Sequence changes in a nanobody against a CBS domain-containing protein

Target, a CBS domain-containing protein from Bacillota: MPPVRKVLDLTLPLEACPAVRAEDTLQEAVAVLRAGTGRGQTALLVVDEAGQPVGILTLELVLHAFEPDFVETSTWKLPVFWSTFFDDKCREQVRRKVRDVMQPLETVAALEARDPLPKALHAMASSGLPLLPVVRDGRVIGVLRINELIEAIGKAIG
Starting binder, a 119-residue nanobody: QVQLAETGGGLVQPGGARTLSCAASESVSSIFGTGWYRQAPGKPRELVAEIFRLGNTYYGDSLKGRFTISRDNAANTVNLQMNNLAPEDTALYYCNAIDFRDGDEYDYWGQGTQVTVSS

Backbone model:
């Protein structure tokens, strides 16, 4: 097999990317994320009504949306207080839109399809994101996931 | 309220193929999630496959590569193509739909269709 040399070689095409709409609720996005957790899925591509990529929704971003408001205070030490607030927080958050929680795509450094893999490794490590958009001729053609990079590294080191 | 009706079950020889079809009372393209589960005698119900509104698909771990879920918007069905069937695939197969309204989750189930693979 020829060695993997370019970002395109590991790119998951758009139609294969797990996705949600920017106007979907957080409850809907969680349902899709839960369906994929046993399969190494830690993020979703976010698309607009036209199907164009507009963001990335990670497990970390979802968890932060459910974080109690008073974690930065000392009142969280009251056990009965915690159970009530967590239930109330979840009820509030399930109706939020994905667009209000996601990492907007314009804030994410995109990879070029012909970029060498070491550049992709640096970009992914620097961003902390589990996937990055891949572009060709100014258009998003897919994503590169951390899973595929790790697999390629594993094959290289034996 | 979503109503689901399964068809396509029956007796099949080992190594054979079969397509199950689930007709829905609402547009399958507007339902948030649709899927297939199965239950063999004495075993818990398990996920076979599911497909979400945007086309994301997920499969049960032991079924990888043999089964394919798809949505047919023109026929308004969600279909399960099953290939290389084995006696272990004998089960009652259920269609399921998940939808959300005002923060509440709603689950809908069909009556099930039996698939029996001869031993």
């Amino acid at each position: 097999m020829p060695p993997v040399r370019k970002v395109l070689d590991l790119t998951l095409p758009l139609e294969a990317c797990p996705a949600v709409r920017a106007e979907d609720t957080l409850q809907e996005a969680v349902a899709v994320l839960r369906a994929g957790t046993g399969r190494g899925q830690t993020a979703l591509l976010v698309v607009d009504e036209a199907g164009q990529p507009v963001g990335i929704l990670t497990l970390e971003l979802v968890l932060h949306a459910f974080e109690p408001d008073f974690v930065e205070t000392s009142t969280w030490k009251l056990p009965v207080f915690w159970s009530t607030f967590f239930d109330d927080k979840c009820r509030e958050q399930v109706r939020r839109k994905v667009r209000d929680v996601m990492q907007p795509l314009e804030t994410v450094a995109a990879l070029e399809a012909r970029d060498p893999l070491p550049k992709a490794l640096h970009a992914m490590a620097s961003s902390g994101l589990p996937l990055l958009p891949v572009v060709r001729d100014g258009r998003v053609i897919g994503v590169l996931r951390i899973n595929e990079l790790i697999e390629a590294i594993g094959k290289a080191i034996g | 309220q979503v109503q689901l009706a399964e068809t396509g079950g029956g007796l099949v020889q080992p190594g054979g193929a079969r397509t199950l079809s689930c007709a829905a009372s609402e547009s399958v393209s507007s339902i948030f999630g649709t899927g297939w589960y199965r239950q063999a005698p004495g075993k818990p119900r398990e996920l076979v496959a599911e497909i979400f509104r945007l086309g994301n698909t997920y499969y049960g771990d032991s079924l990888k590569g043999r089964f394919t879920i798809s949505r047919d918007n023109a026929a308004n069905t969600v279909n399960l193509q099953m290939n290389n069937l084995a006696p272990e695939d004998t089960a009652l197969y259920y269609c399921n739909a998940i939808d959300f309204r005002d923060g509440d989750e709603y689950d809908y189930w069909g009556q099930g269709t039996q698939v029996t693979v001869s031993s």

The nanobody is numbered sequentially along the chain shown, not by an antibody scheme. All structures and binding effects described here were computed; none was measured.

The starting design was modelled against a patch of the target made of helix and loop. Its center is a helix bearing Q27, E28, A31, V32 and A35, a mostly small and greasy surface with polar residues toward one end. Beside it lie P18, A19, V20 and R21, with D24 nearby, and R39 and Q41 lie beyond the helix. From the binder, F32 in CDR1 packed against the target's E28 and V32. In CDR2, F52 sat on V32 and A35, L54 on A19, V20 and R21, and Y58 on V32, A35, G36 and Q41. R53 formed salt bridges with the target's D24 and E28, though close to the like-charged R21. In CDR3, F100 covered Q27, E28 and A31. The framework residue D61 formed a salt bridge with the target's R39.

1. Trial 1 made one substitution in CDR2, F52I. Under F52I, predicted affinity for the target went down sharply, and the starting design remained the running best. F52 had packed on the target's V32 and A35, whereas the variant could not be placed reliably, so its new contacts are unknown. Isoleucine is also hydrophobic, so greasiness alone was apparently not enough; the likely loss is the broad aromatic ring.

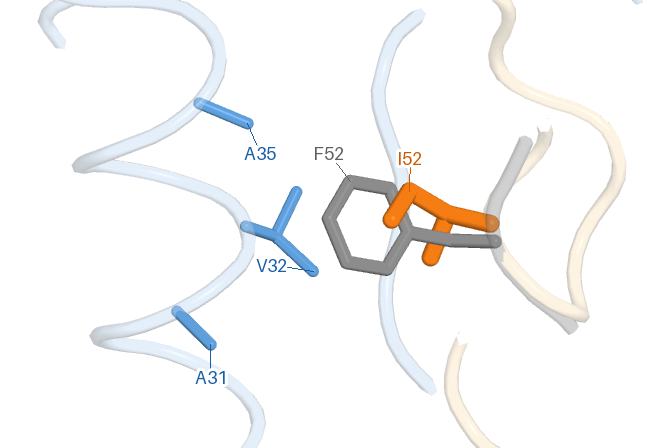
F52I in close-up, with the old side chain in gray, the new one in orange and the target's A31, V32 and A35 in blue. In every panel, a dashed line is a polar contact in that particular model; a bond that most other predictions lack is treated as absent in the text.

2. Trial 2 combined Y58F+Y59D in CDR2 with I98V+D99N in CDR3. It would seem that Y58F+Y59D+I98V+D99N left predicted affinity for the target higher, and the combination became the running best. F58 kept the packing of Y58 on the target's V32, A35, G36 and Q41 but gave up the tyrosine's hydrogen bond to Q41. Residue 59 kept its backbone hydrogen bond to the target's R39, and neither 98 nor 99 had a steady contact before or after. These contacts do not explain the gain, and the trial cannot say which substitution produced it.

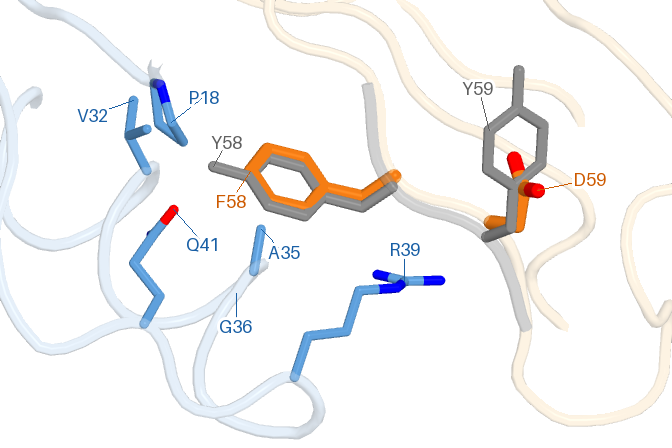
Y58F and Y59D in close-up, with the target's P18, V32, A35, G36, R39 and Q41.

3. Trial 3 tested F100Y in CDR3. For F100Y, predicted binding to the target was steady, about level with the running best, which was kept. Both side chains packed on the target's Q27, E28 and A31. Tyrosine retains the aromatic ring and adds one hydroxyl, which probably explains why so little changed.

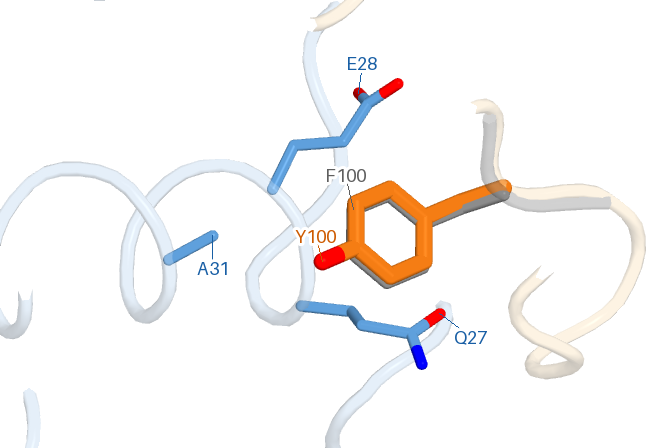
F100Y in close-up, with the target's Q27, E28 and A31.

4. Trial 4 combined R53M+F58W in CDR2 with F100Y+G103R in CDR3. Under R53M+F58W+F100Y+G103R, predicted affinity for the target went down sharply, and the running best stayed in place. Before the change, R53 formed salt bridges with the target's D24 and E28, F58 packed on V32, A35, G36 and Q41, and the backbone of G103 hydrogen-bonded to Q27. The model gave no dependable placement for the variant. Methionine has no charge to offer D24 and E28, which is a plausible part of the loss. F100Y had been neutral alone, but the other three were not separated.

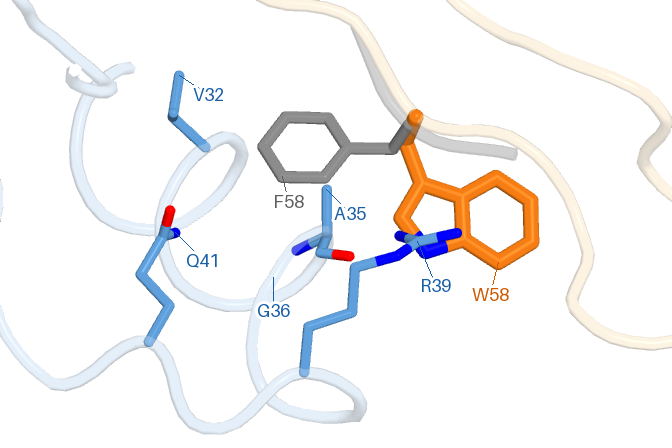
F58W in close-up, the variant laid onto the earlier design's pose, with the target's V32, A35, G36, R39 and Q41.

5. Trial 5 tested D59Y, restoring the starting residue at that CDR2 position. It would seem that D59Y left predicted affinity for the target about where it was, so D59 stayed in the running best. Either residue made the same backbone hydrogen bond to the target's R39. That bond does not depend directly on the side chain, which may be why the swap mattered little. Elsewhere, F32 lost its packing on the target's A31, without visible cost.

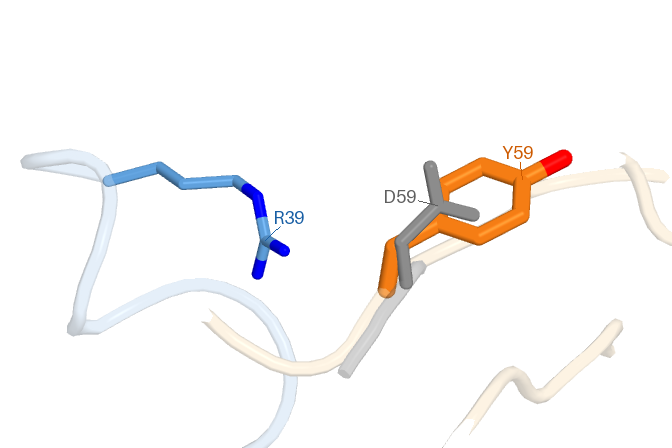
D59Y in close-up, with the target's R39.

6. Trial 6 combined F32H in CDR1, F52G+F58H in CDR2 and D102E in CDR3. For F32H+F52G+F58H+D102E, predicted binding to the target was far lower, and the running best was unchanged. Three phenylalanines had been packing on the helix: F32 on the target's E28 and A31, F52 on A31, V32 and A35, and F58 on V32, A35, G36 and Q41. D102 contributed a backbone hydrogen bond to R95. No trustworthy pose came back for the variant. Glycine has no side chain to pack and histidine is more polar than phenylalanine, so lost hydrophobic cover is the likely problem, though the shares of the four substitutions are unknown.

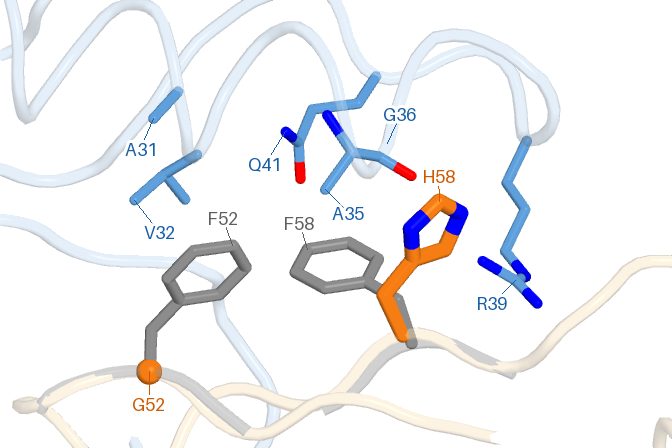
F58H and F52G in close-up, the variant laid onto the earlier design's pose, with the target's A31, V32, A35, G36, R39 and Q41.

7. Trial 7 tested F100R in CDR3. Under F100R, predicted affinity for the target went down sharply, and F100 was retained. The phenylalanine had packed on the target's Q27, E28 and A31; the arginine variant had no reliable pose. Arginine could in principle attract E28, but any such attraction evidently did not make up for the missing aromatic ring.

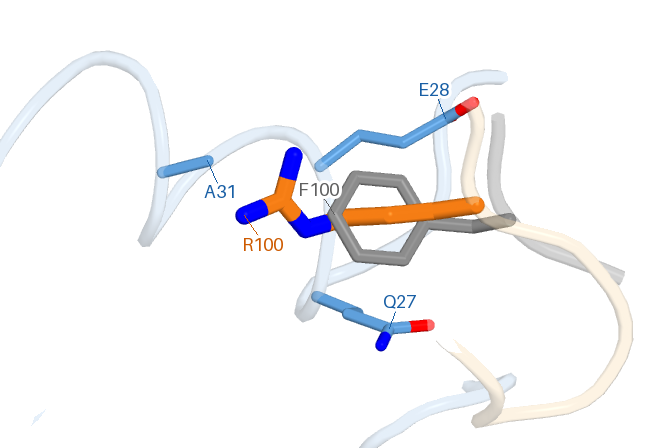
F100R in close-up, with the target's Q27, E28 and A31.

8. Trial 8 tested N56F in CDR2. It would seem that N56F left predicted affinity for the target higher, and it was carried forward into a new running best. N56 had packed on the target's P18, with its side chain hydrogen-bonded to the backbone of A19. F56 gave up that bond but packed on A16, C17, P18, A19 and V32. Nearby, L54 gained packing on the target's V47, while F58 gained R39 and lost V32. The wider hydrophobic contact probably outweighed the lost hydrogen bond.

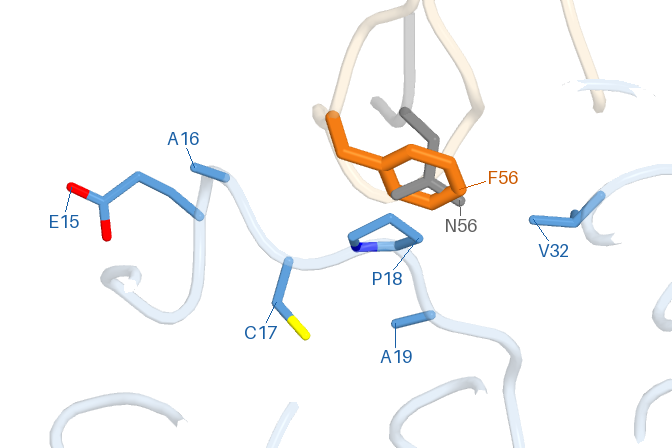
N56F in close-up, with the target's E15, A16, C17, P18, A19 and V32.

9. Trial 9 tested F32R in CDR1. For F32R, predicted binding to the target was far lower, and the running best kept F32. That phenylalanine packed on the target's E28 and V32, and the variant could not be positioned with confidence. An arginine might pair with E28, but it is a poor substitute for an aromatic ring against V32, which may account for the drop.

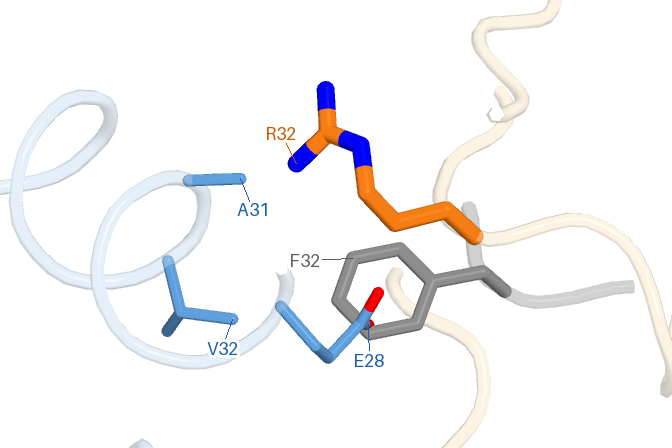
F32R in close-up, with the target's E28, A31 and V32.

10. Trial 10 combined four CDR2 substitutions, E50S+G55D+F56V+F58L. Under E50S+G55D+F56V+F58L, predicted affinity for the target went down sharply, and none was kept. F56 had packed on the target's A16, C17, P18, A19 and V32, and F58 on P18, A35, G36 and R39; E50 made only slight contact with A35, and G55 with E15. The variant's pose was too uncertain to read. Two aromatic rings were lost at once, a likely contributor, but the trial does not divide the blame.

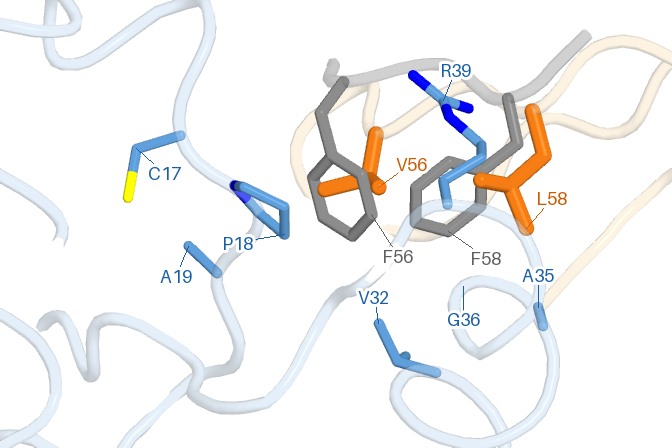
F56V and F58L in close-up, with the target's C17, P18, A19, V32, A35, G36 and R39.

11. Trial 11 combined E50Y+F56Y+F58E in CDR2 with F100S in CDR3. It would seem that E50Y+F56Y+F58E+F100S left predicted affinity for the target far lower, and the running best stood. F58 had packed on the target's P18, A35, G36 and R39, and F100 on Q27, E28 and A31. Again no variant pose could be trusted. Glutamate and serine both replace a hydrophobic ring with something polar, which probably hurt, but E50Y and F56Y were not tested apart from them.

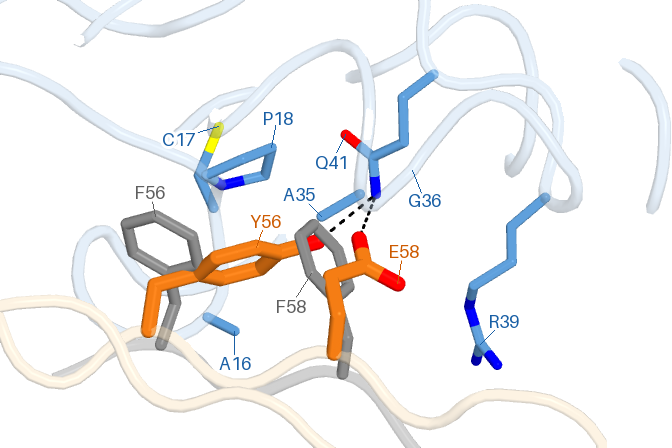
F56Y and F58E in close-up, with the target's A16, C17, P18, A35, G36, R39 and Q41.

12. Trial 12 tested E50F in CDR2. For E50F, predicted binding to the target was lower, and E50 was kept. E50 had only grazed the target's A35, and F50 found no steady contact at all. R53 gained packing on the target's R21, while F52 lost its packing on A35. The bulkier ring may have disturbed F52 without earning a contact of its own.

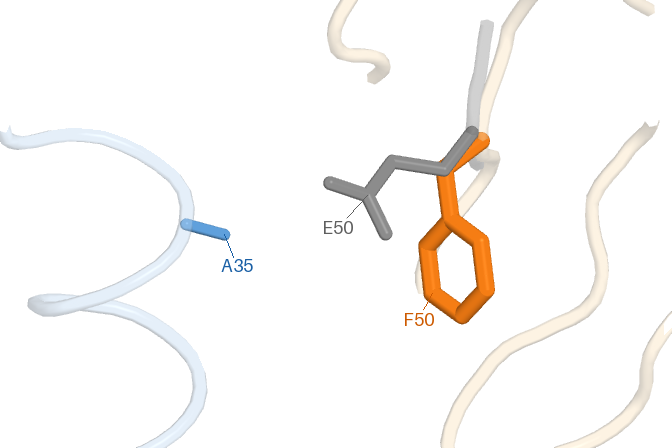
E50F in close-up, with the target's A35.

13. Trial 13 combined F52Y+L54K+F56H+F58L, all in CDR2. Under F52Y+L54K+F56H+F58L, predicted affinity for the target went down sharply, and the running best was untouched. L54 had packed on the target's A19, V20, R21 and V47, between the areas covered by the neighboring phenylalanines. The variant lacked a dependable pose. L54K swaps a greasy side chain for a positive one near R21, which would be expected to repel it, yet the other three changes could equally have contributed.

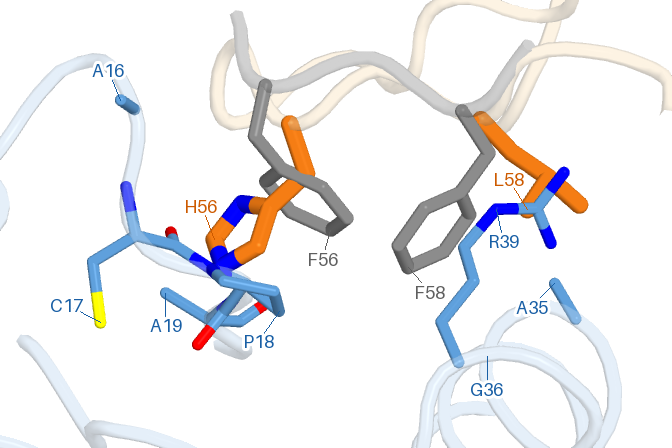
F56H and F58L in close-up, the variant laid onto the earlier design's pose, with the target's A16, C17, P18, A19, A35, G36 and R39.

14. Trial 14 tested G33I in CDR1. It would seem that G33I left predicted affinity for the target higher, and it was carried forward as the running best. G33 had no steady contact, while I33 lightly touched the target's A31. At the same time R53 lost its salt bridge with E28, keeping the one with D24, and L54 lost its packing on V47. One light hydrophobic contact set against two losses does not really explain the gain.

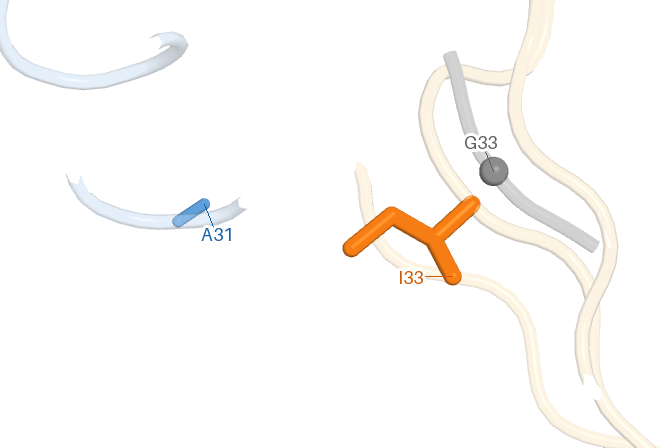
G33I in close-up, with the target's A31.

15. Trial 15 tested F56V in CDR2 by itself. For F56V, predicted binding to the target was lower, and F56 was kept. The phenylalanine packed on the target's A16, C17, P18, A19 and V32, whereas valine kept only P18. F52 gained packing on A31, but F58 lost P18. Valine is hydrophobic but small, so reduced coverage is the likely reason.

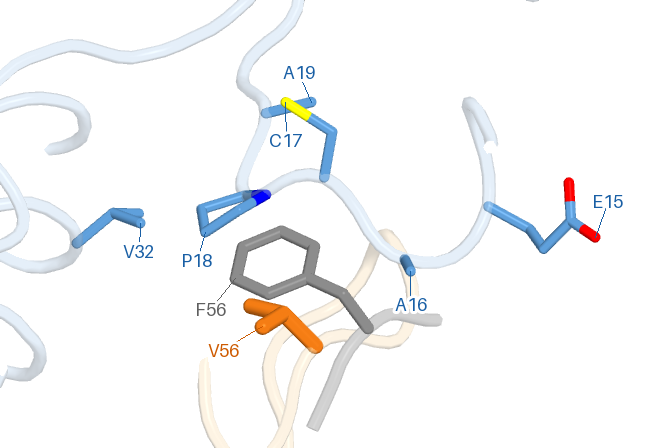
F56V in close-up, with the target's E15, A16, C17, P18, A19 and V32.

16. Trial 16 tested E105W in CDR3. Under E105W, predicted affinity for the target went down sharply, and E105 was kept. The glutamate had only light contact with the target's Q27 and R34, and the tryptophan variant had no reliable pose. The swap removes a negative charge near R34 and adds considerable bulk; either could be responsible.

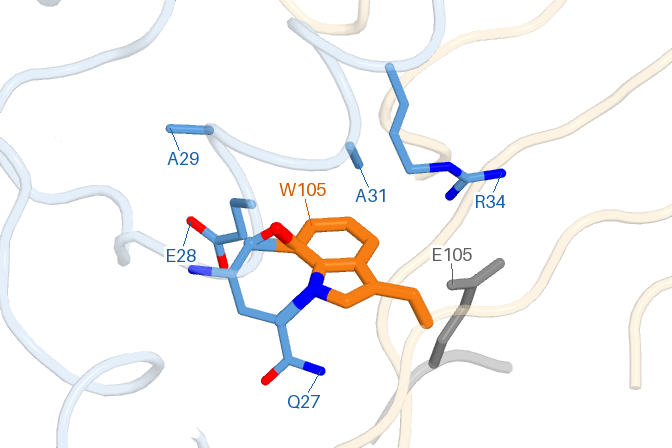
E105W in close-up, with the target's Q27, E28, A29, A31 and R34.

The overall best was therefore the design from trial 14, carrying G33I, N56F, Y58F, Y59D, I98V and D99N. Its predicted affinity was far higher than that of the starting design.

Final binder: QVQLAETGGGLVQPGGARTLSCAASESVSSIFITGWYRQAPGKPRELVAEIFRLGFTFDGDSLKGRFTISRDNAANTVNLQMNNLAPEDTALYYCNAVNFRDGDEYDYWGQGTQVTVSS

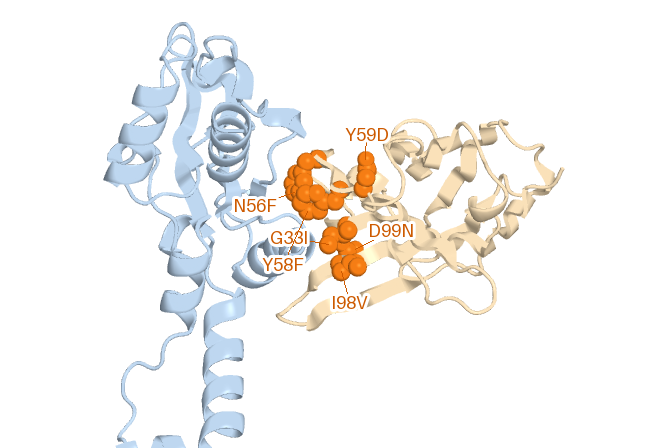
The whole final complex, with the target in pale blue, the binder in pale orange and the side chains that differ from the start as orange spheres.

The predictions favor a binder that lays aromatic side chains across this target's helix and the neighboring loop. Positions 32, 52 and 100 carry much of that interface. Phenylalanine served at all three, and tyrosine did equally well at 100. Single changes to arginine at 32 or 100, or to isoleucine at 52, were each predicted to be severely damaging, so neither charge nor a merely greasy side chain is a safe replacement there.

Position 56 favors a large aromatic over the P18 region: phenylalanine was predicted to be better than both asparagine and valine. Position 58 also appears to suit phenylalanine, but less certainly, since every change there came with others. At 54, a hydrophobic side chain fits the surface around A19 and V20, and at 53 a positive charge can pair with D24; replacements at both were tried only in combinations. Position 59 tolerates aspartate or tyrosine, in keeping with its backbone bond to R39. D61, which pairs with R39, was never varied.

At the edges, isoleucine was favored over glycine at 33, for reasons the contacts leave unclear. Bulky aromatics are best avoided at 50 and 105, where glutamate was predicted to be better than phenylalanine and tryptophan respectively. More aromatic surface helps only where the target has a place for it.